Engineer: The target is a ribosomal-protein-alanine N-acetyltransferase from Clostridia: MSGTVELTTDRLILRRHQPEDAAVLFEILGSDPQMFEYSGWNPYQTKEKAAETIETFIKSYDDPHFYGWGIVNKGKLVGTIGAYDYDADKNQIEIGMSIDRASWGQGFATEALIVVLHYLTEDENIQAVTGWCASDNIGSLKAMEKAGMKRIRLEKEALTINHRMFDKLIFEYTS

The starting design is a 69-residue minibinder: GIDFQPNGNAVIVVWRDKKTGKEKFLQVGFYRVQDFIDAENDEERRKVLERLKKEKPELYRILKENYFD

Structure prediction before any mutation:
């Protein structure tokens, strides 16, 4: 396990977070209420929260099982992607991401997913990568499908977010 | 002592290892801990813990040993 190593695609650099990222993530993600419509928590809700979140990332990079990247396009931070919830018995991990709303529609979510899925399965020898979204989150659903993840399960009324109930779609990628 | 640092769809669980004194980190999906954090009281938190015991025994142990002490 090599943890969070730098990854590159045709248009993206996936790198470890740095202290300067906190202010950017507050502005592009934390201050936008639509970014967390399908999430119960906003880790960038204030400048102070964003700084705490990034500091915890930085402290975590020495762990070879920690996977947490900033997504950079043309020198600008446009989102985050990470993998977590590693299950050693199943050799399985979960993936999640957030892309700045101004950057949607350019395929960045799919492009980042592809390179991270390949890294986790081919280089880190993880057998399966799971992801999920609320069934109404069409953007996340399409990005996971385009990245080669398969829908494997629907869990009815499995999510309660902001007093609303959603079905949960589960996706899986295997090597 | 235990802290929860939100991270998008994940949470970093932070605690201090009683044997070494070092700060430790475990990254889990936020839904693994959401019910535990949102519980009204410790009776409800213990019910959530019992559900975690089978599926996430390491997380169960960390929460049991560090939240209630």

How does it sit?

Analyst: Its strands lie against the target's W41, T56, F57, F66 and Y84, and its first helix reaches target E94 and W132. Binder R32 and K56 both form salt bridges with target D85. Every structure here, and every gain, loss or tie, is a computational estimate rather than a measurement.

Engineer: The first step is G29K, in strand 3, where the glycine only grazes target Y84 and D85. What happens?

Analyst: The design ranks lower, and no reliable pose emerges. A lysine here may crowd binder R32 and K56, adding positive charge where there is already plenty.

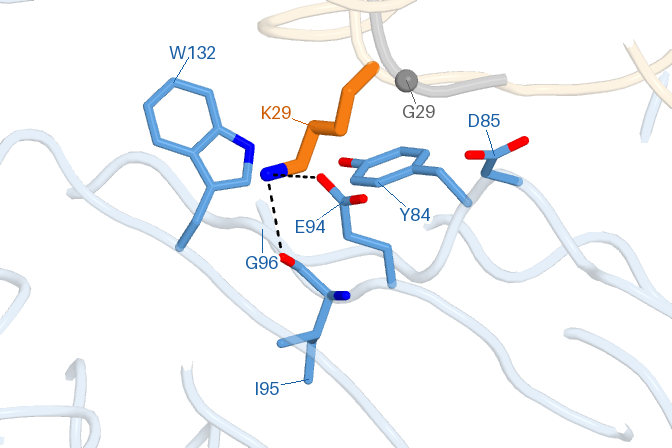
G29K near target Y84, D85, E94 and W132, with the old side chain gray, the new one orange and target residues blue. The close-ups each come from a single predicted structure, whose polar contacts are dashed; some don't hold up in repeat predictions, and the text doesn't count them.

Engineer: What about N7L, in strand 1? The asparagine rests against target F57.

Analyst: It ranks far higher and becomes the running best. Leucine keeps F57 and adds target H17, L25, Y44 and T80. This largely nonpolar pocket probably suits a hydrocarbon better than an amide that needs hydrogen-bond partners.

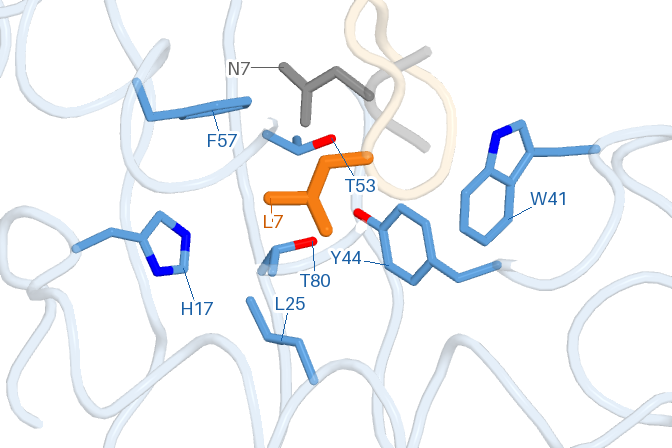
N7L among target H17, L25, Y44, F57 and T80.

Engineer: With L7 carried forward, how does K56R fare? That loop lysine touches target D85 and hydrogen-bonds to its backbone.

Analyst: Far lower. Arginine makes a salt bridge with D85, but the binder shifts, and its F4 and Q5 lose their hydrogen bonds to target K49. The new pairing seems to come at strand 1's expense.

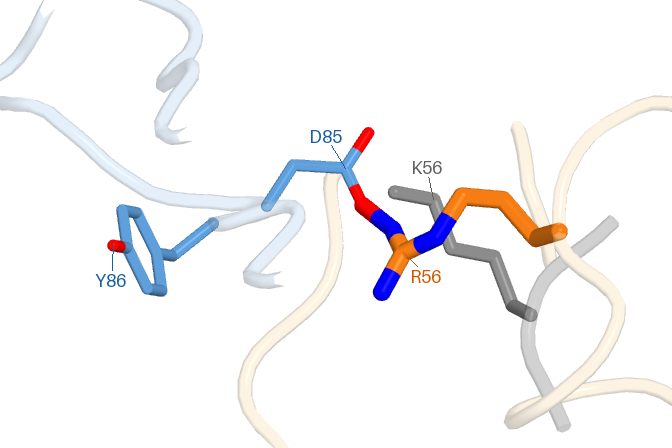
K56R beside target D85 and Y86.

Engineer: And G29K on the design with L7? Here the glycine's backbone hydrogen-bonds to target D85.

Analyst: That ranks far lower than the running best, with no dependable placement. Crowded positive charge is again a plausible cause.

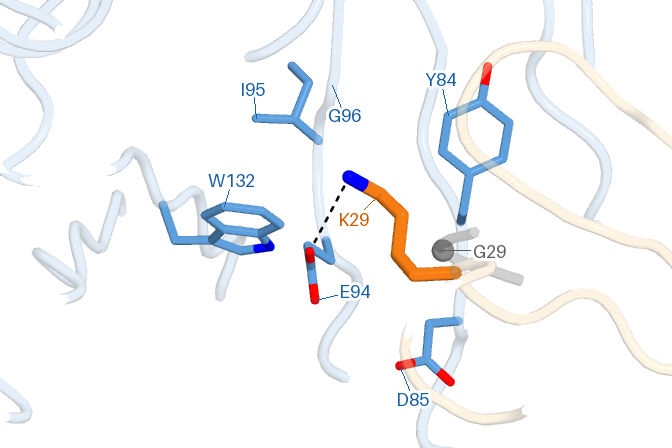
G29K with target Y84, D85, E94 and W132.

Engineer: The next step pairs F25R in strand 3 with R32Y in helix 1. F25 lies against target T56 and K59, while R32 forms salt bridges with target D85 and E94.

Analyst: The pair ranks lower. R25 keeps those neighbours and hydrogen-bonds to target S60 and the K59 backbone. Y32 touches D85 without the salt bridges, and binder Y31 leaves E94 for target A158 and L159. Either edit could be responsible.

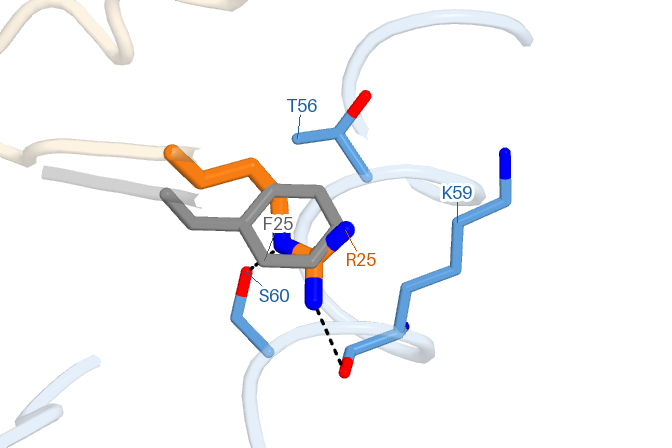
F25R against target T56, K59 and S60.

Engineer: How about F4L with K56R? F4, in strand 1, bonds through its backbone to target K49, and K56 still contacts target D85.

Analyst: Together they rank far lower. L4 has no lasting contact, R56 pairs with D85, and binder Q5 loses its hold on target K49 and E52. This resembles K56R alone, so the effect of F4L is unclear.

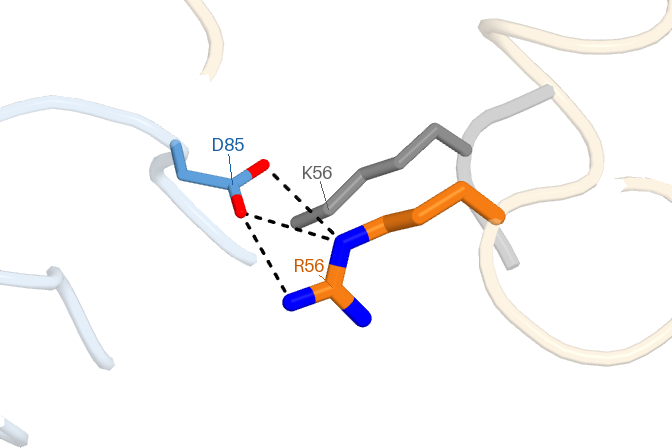
K56R next to target D85.

Engineer: Now G29K with R32Y. The glycine has its backbone bond to target D85, and the arginine its salt bridges to target D85 and E94.

Analyst: This ranks higher, and both edits join the running best. K29 lies along target Y84 and W132, forms a salt bridge with E94 and bonds to the W132 backbone. Y32 touches W132 and hydrogen-bonds to it. Since G29K alone ranks far lower on the same background, the lysine depends on R32Y, probably because removing the arginine frees E94.

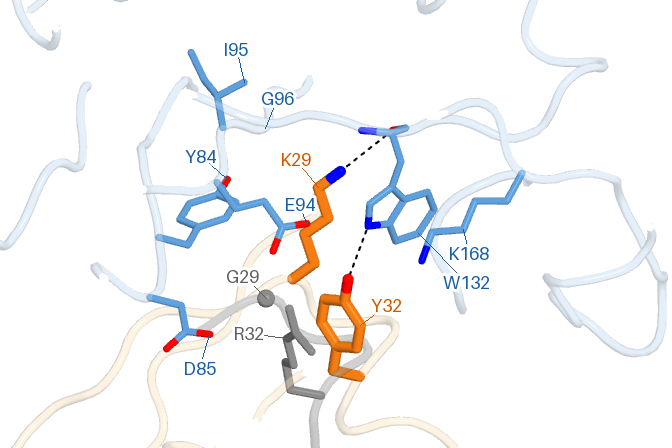
G29K and R32Y near target Y84, D85, E94 and W132.

Engineer: From there, what do F25R and N66A do? F25 now touches target T56, K59 and S60, while N66, in helix 3, has no consistent target contact.

Analyst: The design ranks far lower and cannot be placed with confidence. This step cannot separate the two edits.

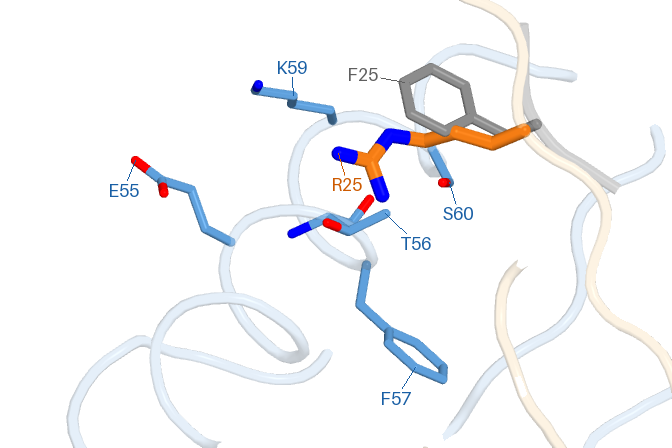
F25R laid onto the earlier design's pose, near target T56, K59 and S60.

Engineer: And F25R alone, replacing that same ring against target T56, K59 and S60?

Analyst: Also far lower. Arginine retains K59 and S60 but loses T56, and binder Q5 loses its bond to target K49. A flat ring likely covers this surface better than a flexible, positive side chain beside a target lysine.

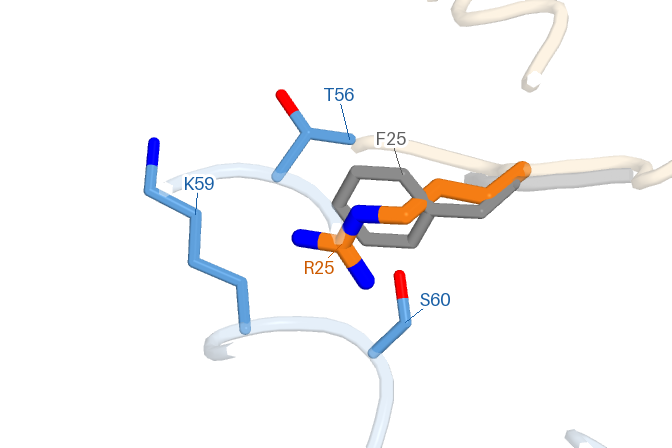
F25R beside target T56, K59 and S60.

Engineer: What of R45Y, in helix 2? The arginine makes no stable contact with the target.

Analyst: It ranks far lower, without a trustworthy pose. The interface contacts don't explain this, though the arginine might support the binder's own fold.

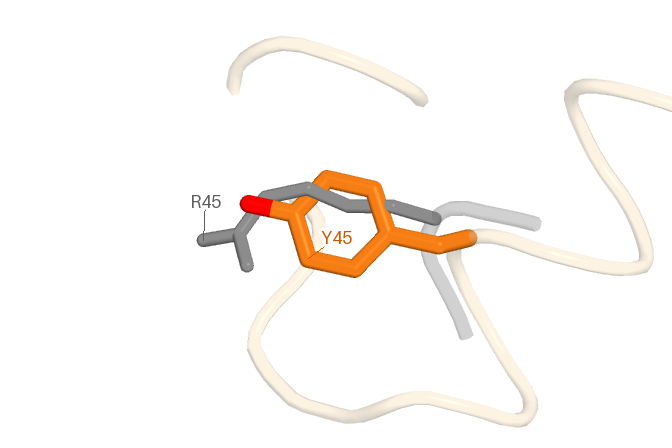
R45Y laid onto the earlier design's pose, with no target residue close enough to draw.

Engineer: I2V shortens a loop residue that also lacks a regular target partner. How does it rank?

Analyst: About the same, so the running best keeps I2. Valine finds no partner either, and the loss of a backbone bond from binder G8 to target N42 appears to matter little.

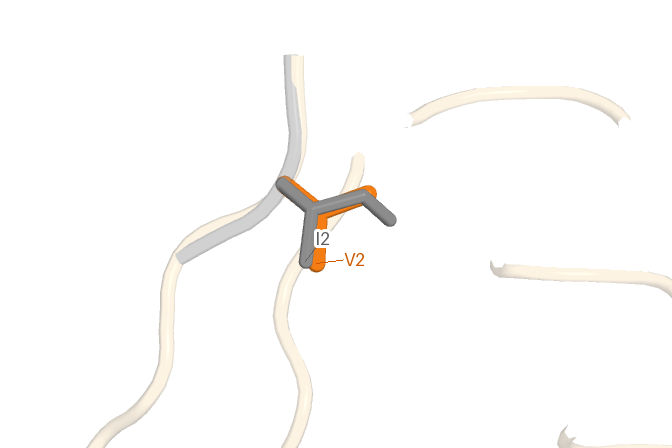
I2V, with no target residue near enough to show.

Engineer: Next come F4V and Q34K. F4 has its backbone bond to target K49, and Q34, in helix 1, hydrogen-bonds to the backbone of target W41.

Analyst: They rank far lower, and the pose is uncertain. Valine might disturb strand 1, or lysine might fail to replace the glutamine's bond, but neither edit is isolated.

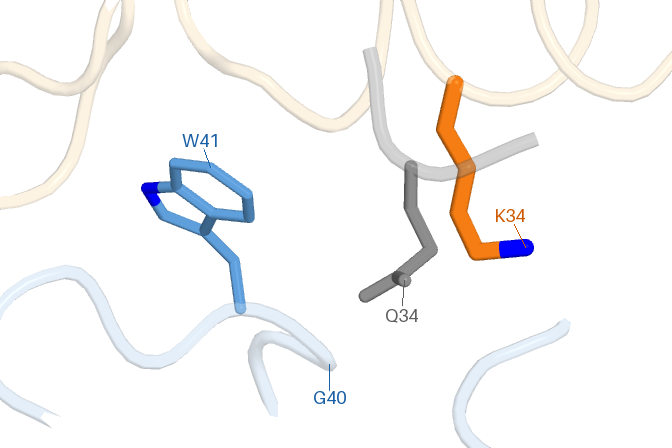
Q34K near target G40 and W41.

Engineer: What does K29P do? The lysine contacts target Y84, E94 and W132.

Analyst: The ranking falls far lower. Proline touches only target Y84 and D85, the binder moves, and strand 1 loses its bonds to target K49. Proline has neither the reach nor the charge to pair with E94, and it may distort the strand too.

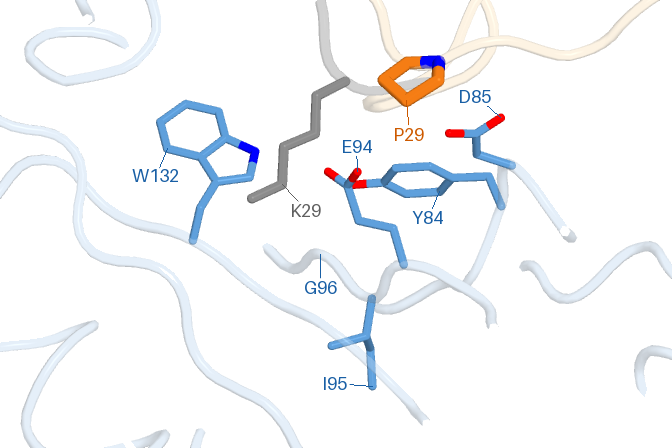
K29P among target Y84, D85, E94 and W132.

Engineer: And F25M, where the ring covers target T56, K59 and S60?

Analyst: Methionine ranks far lower, despite touching the same residues. Binder K29 loses its bond to the backbone of target W132, and binder F30 loses target G40. The ring's rigid shape may help seat the binder in a way that nonpolar character alone cannot.

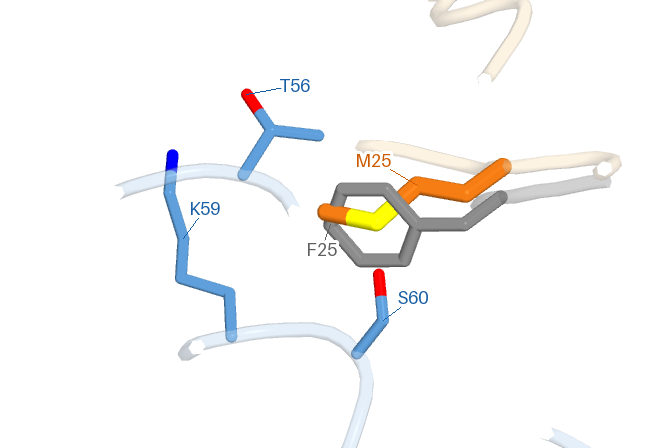
F25M against target T56, K59 and S60.

Engineer: How does N9M fare? This loop asparagine hydrogen-bonds to target S39, S98 and the M97 backbone.

Analyst: It ranks far lower, with no convincing pose. Methionine cannot reproduce the amide's hydrogen bonds, which probably anchor the loop.

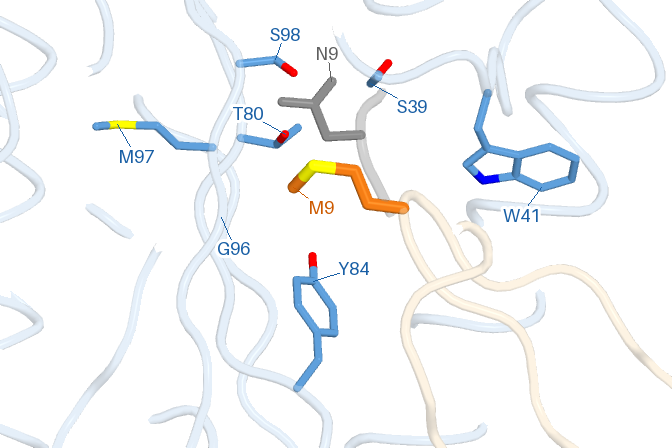
N9M near target S39, M97 and S98.

Engineer: Which design is best overall?

Analyst: The one carrying N7L, G29K and R32Y, which ranks far higher than the start and has a confidently predicted interface: GIDFQPLGNAVIVVWRDKKTGKEKFLQVKFYYVQDFIDAENDEERRKVLERLKKEKPELYRILKENYFD

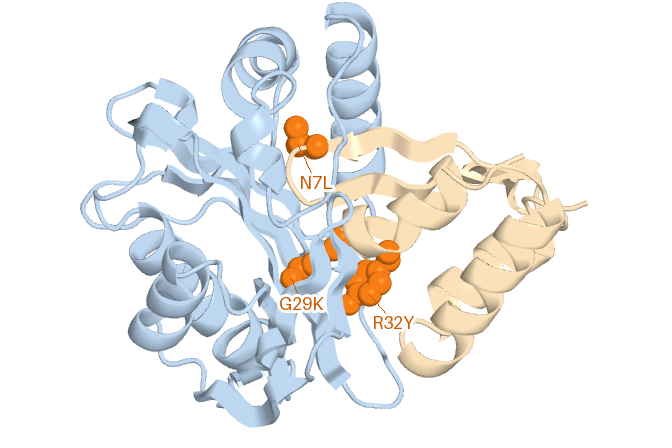
The whole final complex, with the target pale blue, the binder pale orange and the side chains changed by N7L, G29K and R32Y as orange spheres.

Engineer: So what does this target want from a binder?

Analyst: The predictions favor leucine at binder position 7, in the pocket by target L25 and F57, and a hydrogen-bonding asparagine at 9. They favor phenylalanine at 25 over arginine or methionine. They also favor lysine at 29, reaching target E94, when accompanied by tyrosine at 32 against target W132, and lysine over arginine at 56.

They disfavor K29 while the binder still has R32, proline at 29, and edits that pull strand 1 away from target K49 and E52. Even positions without target contacts need care, since valine is tolerated at binder position 2 but tyrosine at 45 is not.